Scientist: The target is RNA polymerase sigma factor SigI from Acetivibrio saccincola.

Target sequence: MYPDIINESVEKNKDNEEELAEHRRLELQQLKEQLKEWEIHFFDLIKESPKQESARLMVSQVVRFILSRRGMLEKTKESKTLPMDEIEKYLKIPRKKIETVQKYIIAVLLICTGDFHLIKEHVNFINGM

Starting minibinder: MSKEEKLLKKFEKEAKKNEKQLDKDFEKAEKTGSASATNKIFIKLVYVFAEPKEIVKLIKKLQ

Backbone model:
């Protein structure tokens, strides 16, 4: 009785971790394919990653704005571009500033709105939106 | 410098050093199906979005 229970629990935990790793792989693959549609590579995200708190706050503001406006996310995805005129007009953020982190913003939008449950858990400064 | 800070700095250095290798590493993990290889790539990607404290936790959990 007890040895069977212990063995079953150990094998169940091992299978769960293997299943989680497979789900991570699938999410990574899906994200890579979606980013490819935007001509975004993982390297671009490392390069554009905001290093300063003010830049992270700006990214959060832009993401929140796009998600708060009805139809704006869908328009962004259809056009394959950020709504720069609306961001500049409403948020008063210079276009040049947004362009330095444009690919990063797009990646955050895709993660937050897609089936990236495991990746999304670790996007902390956006999760509270 | 704490052990956690040293771990994070080492990871950041490796992540920046291997930026173009990430696509190849992903393809290798897909071919092998290795959980360990997948988790390493997952951590490298999440590093881009996560706070330093979260990255340290993830490294300890998955490596």
């Amino acid at each position: 009785m007890y040895p069977d229970i212990i063995n079953e629990s150990v094998e169940k935990n091992k299978d769960n971790e293997e299943e989680l790793a497979e789900h991570r792989r699938l999410e990574l693959q899906q994200l890579k394919e979606q980013l490819k549609e935007w001509e975004i590579h993982f390297f671009d995200l490392i390069k554009e990653s905001p290093k300063q708190e003010s830049a992270r706050l700006m990214v959060s503001q832009v993401v929140r704005f796009i998600l708060s406006r009805r139809g704006m996310l869908e328009k962004t995805k259809e056009s394959k571009t950020l709504p720069m005129d609306e961001i500049e007009k409403y948020l008063k953020i210079p276009r040049k500033k947004i362009e330095t982190v444009q690919k990063y913003i797009i990646a955050v939008l895709l993660i937050c709105t897609g089936d990236f449950h495991l990746i999304k858990e670790h996007v902390n400064f956006i999760n509270g939106m | 410098m704490s052990k956690e800070e040293k771990l994070l700095k080492k990871f950041e250095k490796e992540a920046k050093k291997n930026e173009k290798q990430l696509d190849k590493d992903f393809e290798k993990a897909e071919k092998t199906g290795s959980a360990s290889a997948t988790n390493k790539i997952f951590i490298k990607l999440v590093y881009v979005f996560a706070e330093p404290k979260e990255i340290v936790k993830l490294i300890k959990k998955l490596q």

All structures and binding changes here are a model's predictions, not observations.

The first mutant changes binder phenylalanine 49 to proline. This second-helix residue rests against target Tyr104, Ala107, Val108, Ile111 and Val123. Does binding increase, decrease or stay unchanged?

Colleague: Predicted binding decreases sharply, and no reliable complex emerges. Proline probably leaves that hydrophobic pocket empty and may distort the helix.

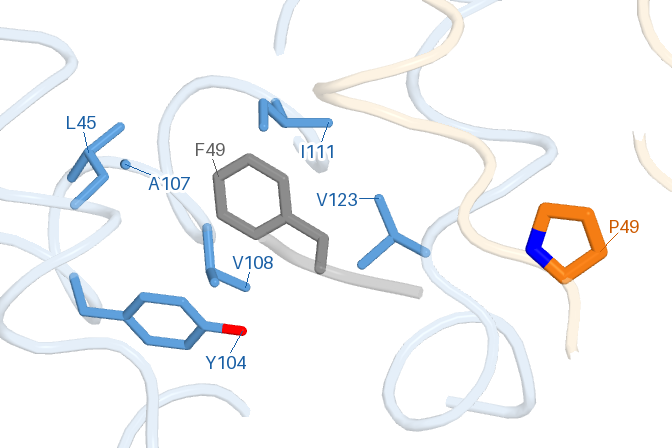
Phenylalanine 49 to proline, overlaid on the template's pose near target Tyr104, Val108 and Ile111, with the old side chain gray, the new orange and target residues blue. Dashes in these pictures mark polar contacts in a single prediction; the description keeps to bonds found in a majority of the models.

Scientist: Good or bad for binding: glutamate 30 to leucine, in the first helix? The glutamate only grazes target Arg25 and Gln29.

Colleague: Good, by prediction, and this becomes the template. Leu30 lies against target Arg25, Leu28, Gln29 and Lys32, with a backbone hydrogen bond to Arg25. Leucine likely suits the greasy stems of those long polar side chains.

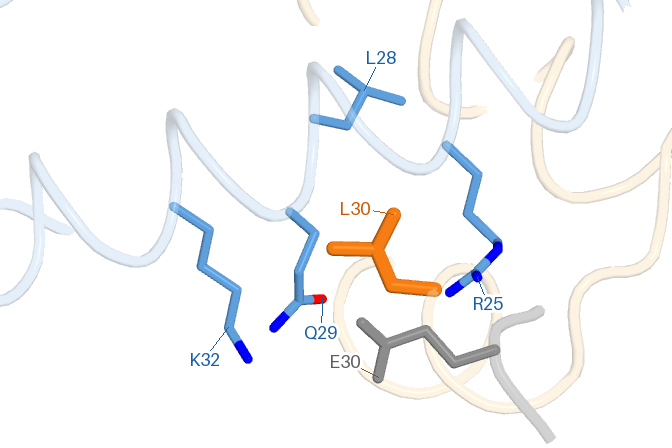
Glutamate 30 to leucine, beside target Arg25, Leu28, Gln29 and Lys32.

Scientist: How does valine 48 to glutamine affect the bound state? This second-helix valine touches target Phe42, Leu45 and Tyr104, with backbone hydrogen bonds to Ser49 and Tyr104.

Colleague: The modelled bound state is destabilised. Gln48 meets target Ile46 and hydrogen-bonds to Ser49, but leaves Phe42 and Leu45, while binder Lys44 and Leu45 also lose contacts. Here the lost packing seems to outweigh the polar gain.

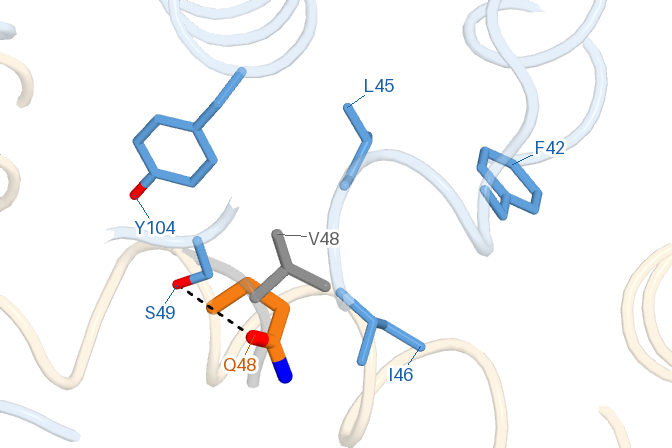
Valine 48 to glutamine, among target Phe42, Leu45, Ile46, Ser49 and Tyr104.

Scientist: Take aspartate 23 to glutamate, glutamate 27 to aspartate and leucine 30 to valine together. Asp23 hydrogen-bonds to the target's Phe42 backbone, Glu27 touches its Lys32, and Leu30 covers its Arg25 patch. Is the binder stickier?

Colleague: No, it is expected to be far less sticky. Both new acids form salt bridges with target Lys32, but Val30 no longer packs against Arg25 or Lys32. Shorter reach may matter, though the changes cannot be separated.

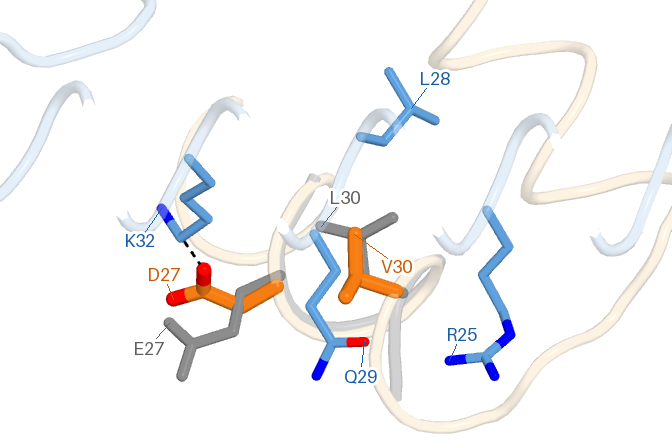
Leucine 30 to valine and glutamate 27 to aspartate, near target Arg25, Leu28 and Lys32.

Scientist: Would alanine 35 to lysine improve on the template? This second-helix alanine just brushes target Ala21.

Colleague: No, it is a predicted setback. Lys35 settles against Ala21 and binder Glu19 reaches target Ile46, but binder Leu30 and Lys44 lose contacts. The lysine finds no steady charge partner here, which may leave those losses uncompensated.

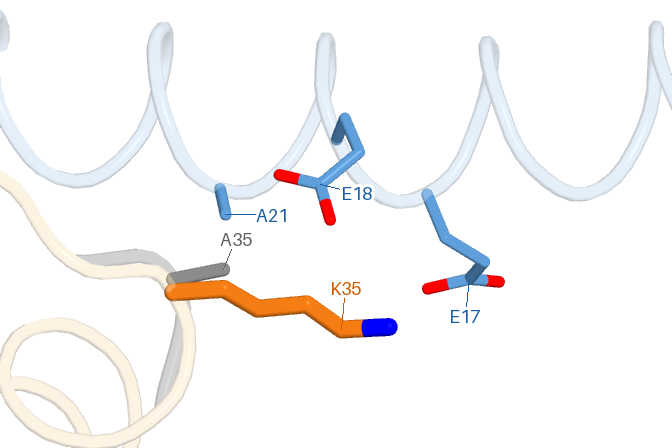
Alanine 35 to lysine, near target Glu17, Glu18 and Ala21.

Scientist: How would you classify glutamate 51 to serine? It sits in a binder loop, with no lasting target contact.

Colleague: As a large decrease in computed binding. Ser51 scarcely reaches target Arg56, and the contacts do not explain the drop.

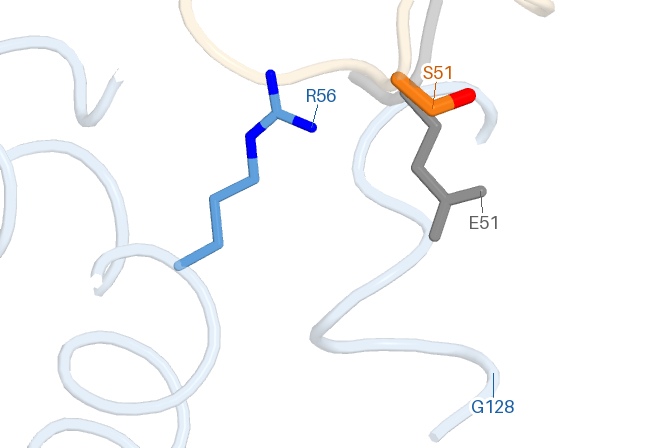
Glutamate 51 to serine, near target Arg56 and Gly128.

Scientist: Good or bad: glutamate 19 to arginine, isoleucine 41 to phenylalanine and glutamate 54 to aspartate? Glu19 touches target Phe43, Ile41 grazes Leu28, and Glu54, in the third helix, hydrogen-bonds to His122.

Colleague: Very bad, in the model. The binder shifts: Arg19 meets target Ile46, Phe41 contacts Leu28, Leu31 and Phe42, and Asp54 loses His122. Binder Asp23 and Leu30 also lose hydrogen bonds. No single change can be blamed.

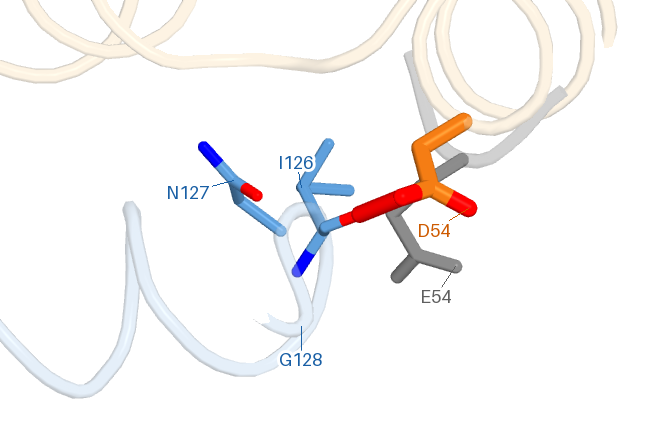
Glutamate 54 to aspartate, with the template overlaid on the new pose, near target Ile126, Asn127 and Gly128.

Scientist: What happens to the bound state with alanine 35 to lysine, phenylalanine 42 to tryptophan and valine 48 to glutamine together? Ala35 and Val48 sit as before, and the binder's Phe42 contacts target Arg24, Leu28, Leu118, Ile119 and His122.

Colleague: It is predicted to be stabilised, giving a new template. Trp42 keeps those partners except His122, Lys35 now forms a salt bridge with target Glu18, and Gln48 hydrogen-bonds to Ser49. Binder Glu54 also bonds to target Asn124. The lysine and glutamine each hurt alone, so the larger ring may help, but without a tryptophan-only mutant the credit belongs to the combination.

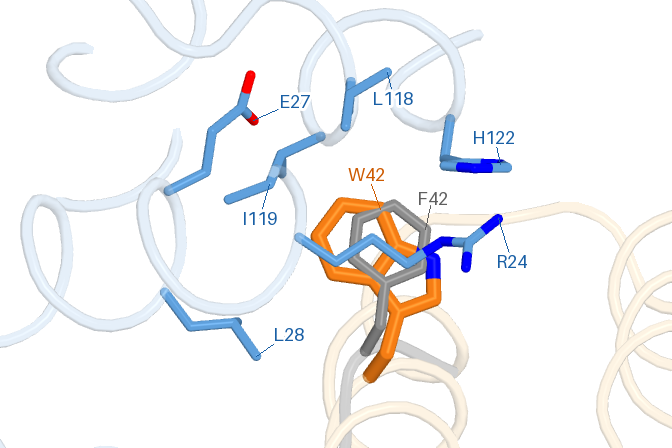
Phenylalanine 42 to tryptophan, among target Arg24, Leu28, Leu118, Ile119 and His122.

Scientist: Does leucine 62 to tyrosine make the binder stickier? This third-helix leucine leans on target Arg24.

Colleague: No, the prediction is less sticky. Tyr62 hydrogen-bonds to target Glu17 and Arg24, but binder Leu22 loses target Phe42 and binder Leu58 loses His122. Bonds that compete with water may not repay that packing.

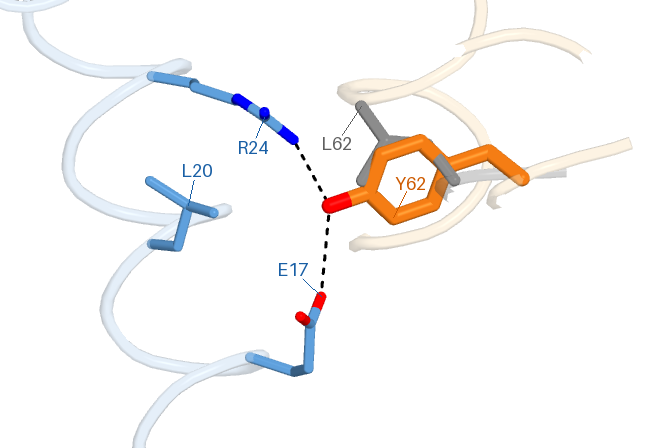
Leucine 62 to tyrosine, near target Glu17, Leu20 and Arg24.

Scientist: Would swapping in leucine 22 to isoleucine be an improvement? This first-helix leucine touches target Phe42 and Ile46.

Colleague: Yes, a predicted improvement, and it becomes the template. Ile22 keeps both and adds target Phe43, while binder Asp23 gains target His41 and binder Leu45 regains Ile119. Its branching probably fits this hydrophobic patch more closely.

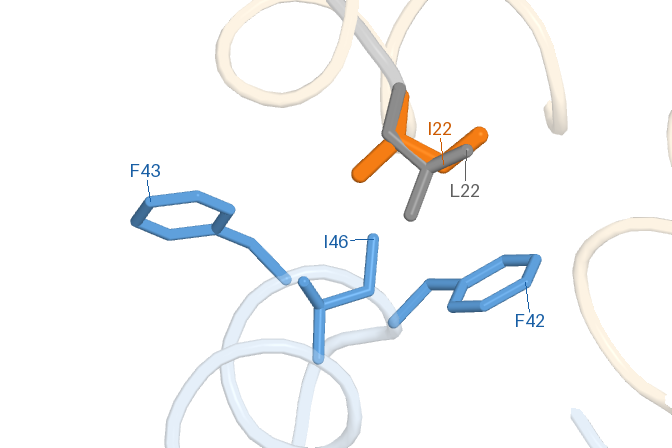
Leucine 22 to isoleucine, against target Phe42, Phe43 and Ile46.

Scientist: Does asparagine 39 to aspartate raise or lower binding? This second-helix asparagine hydrogen-bonds to target Arg24.

Colleague: Predicted binding falls steeply, with no dependable pose. An acid beside arginine looks attractive, but the site may need a neutral amide, which can also donate hydrogen bonds.

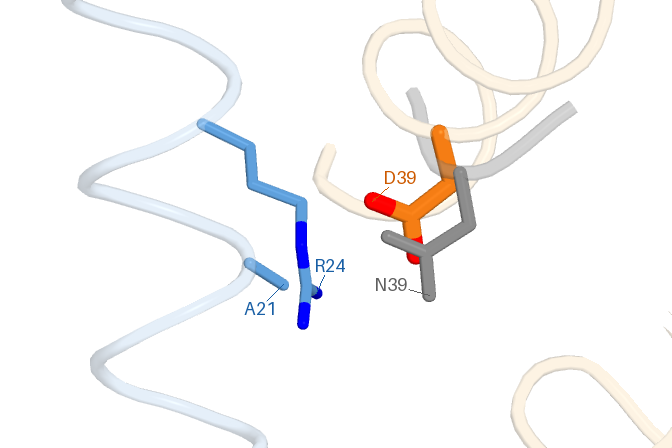
Asparagine 39 to aspartate, overlaid on the template's pose near target Ala21 and Arg24.

Scientist: Is phenylalanine 49 to methionine good or bad? The ring now sits among target Tyr104, Val108, Ile111 and Val123.

Colleague: Very bad, according to the model, which cannot place the binder confidently. Methionine is hydrophobic but flexible, so the pocket apparently needs the ring's shape too.

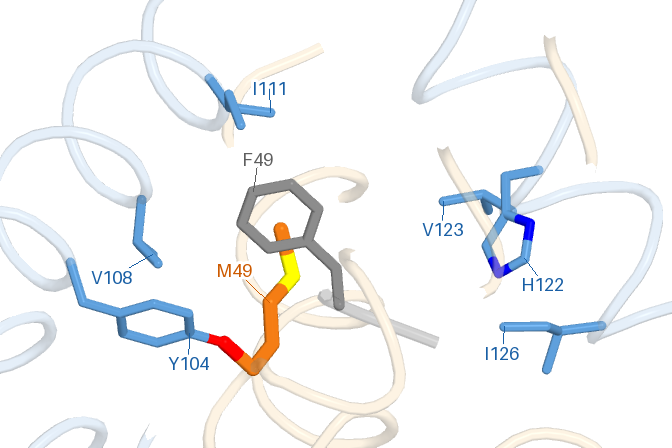
Phenylalanine 49 to methionine, near target Tyr104, Val108, Ile111 and Val123.

Scientist: How does the bound state respond to threonine 38 to tryptophan? This second-helix threonine touches target Arg24 and Arg25.

Colleague: It is strongly destabilised in the prediction. Trp38 contacts target Arg24, Leu28, Leu118 and Ile119 and hydrogen-bonds to His122, while binder Asp23, Leu30 and Lys35 lose contacts. It probably competes for the surface that binder Trp42 occupies.

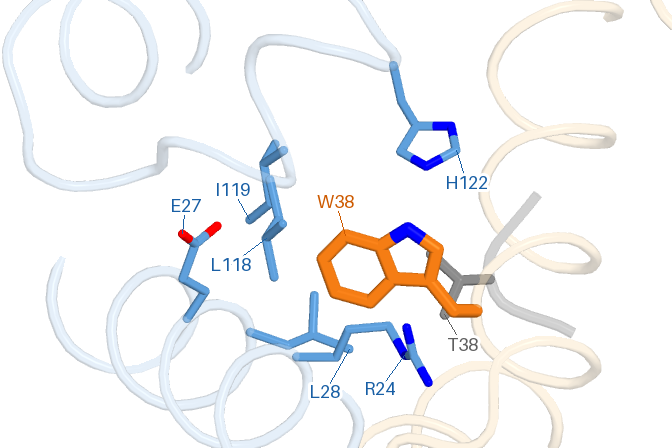
Threonine 38 to tryptophan, with the template overlaid on the new pose, near target Arg24, Leu28, Leu118 and His122.

Scientist: Is the binder stickier with glutamate 51 to tryptophan? That loop glutamate still has no steady partner.

Colleague: No, it is computed to be much less sticky. Trp51 rests on target Arg56 and the binder shifts, its Glu12 pairing with target Lys51 while its Ile22 leaves target Phe42 and Ile46. Since serine also hurts, the glutamate may contribute through charge or loop shape.

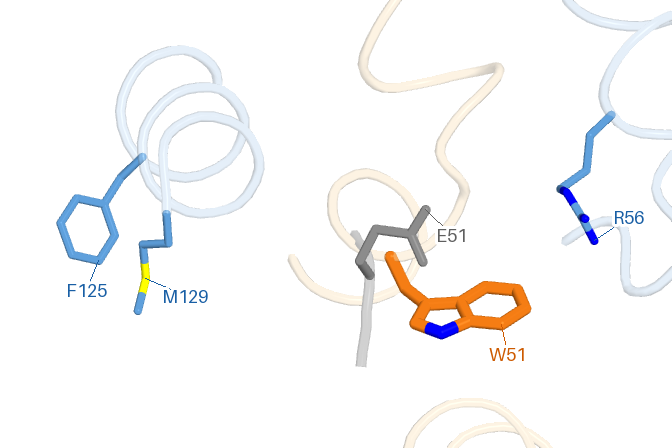
Glutamate 51 to tryptophan, near target Arg56, Phe125 and Met129.

Scientist: Would aspartate 23 to asparagine, phenylalanine 26 to alanine and phenylalanine 49 to tyrosine improve the template? Asp23 bonds to the target's Phe42 and Phe43 backbone, Phe26 touches its Leu28, Lys32 and Phe42, and Phe49 fills its Tyr104 pocket.

Colleague: No, that is a major predicted setback, without a credible complex. Weaker hydrogen bonds, a missing ring or a buried hydroxyl could each contribute.

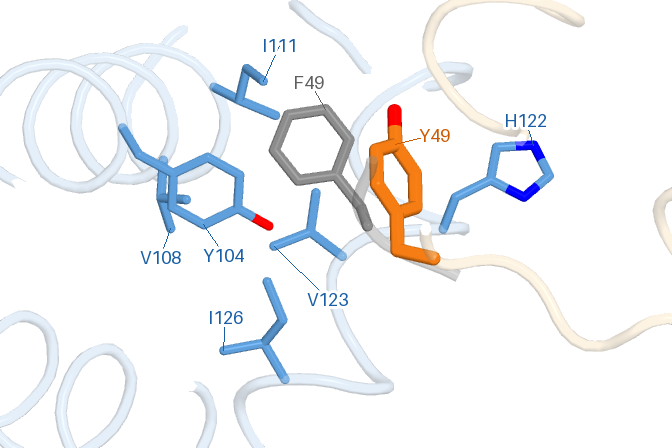
Phenylalanine 49 to tyrosine, overlaid on the template's pose near target Tyr104, Val108, Ile111 and Val123.

Scientist: How do you classify lysine 61 to tryptophan? This third-helix lysine lies near the similarly charged target Arg24.

Colleague: As a large predicted decrease, with no trustworthy pose. Removing a repulsion might be expected to help, so the contacts do not explain this.

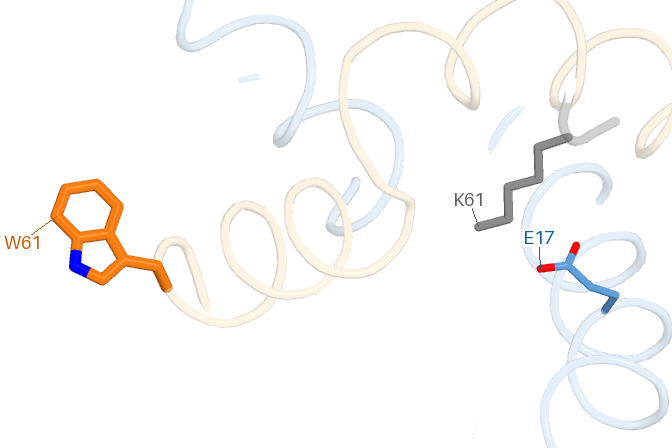
Lysine 61 to tryptophan, overlaid on the template's pose near target Glu17.

Scientist: Which design comes out best?

Colleague: The one carrying Ile22, Leu30, Lys35, Trp42 and Gln48, predicted to bind far better than the start, with a confidently modelled interface.

Its sequence is: MSKEEKLLKKFEKEAKKNEKQIDKDFEKALKTGSKSATNKIWIKLVYQFAEPKEIVKLIKKLQ

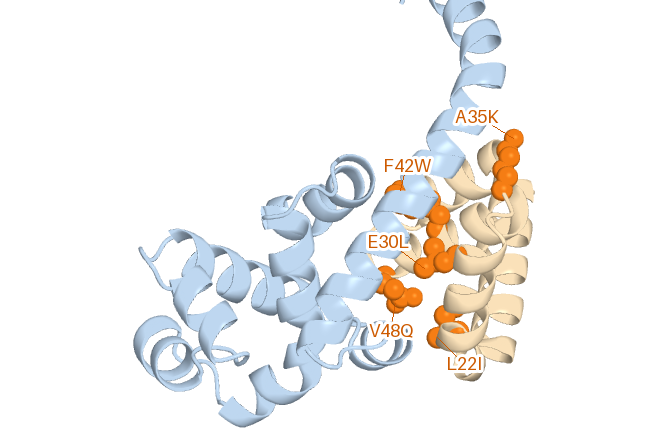
The final complex, with the target pale blue, the binder pale orange and the changed side chains as orange spheres.

Scientist: What does this target want from a binder?

Colleague: The predictions favor well-fitted hydrophobic side chains: binder Phe49 in the target's Tyr104 pocket, an aromatic at binder position 42 against target Leu28, Leu118 and Ile119, isoleucine at 22 against target Phe42, Phe43 and Ile46, and leucine at 30 along target Arg25 to Lys32, with binder Phe26 alongside.

Around these, they favor neutral binder Asn39 at target Arg24, and the best design keeps binder Asp23 bonded to the target backbone and Glu54 to target His122. Binder Lys35 and Gln48 are favored only together with Trp42.

They disfavor replacing binder Phe49 or Glu51, an acid at 39, and large aromatics at 38, 61 or 62. New hydrogen bonds or salt bridges often fail to help when existing packing is lost.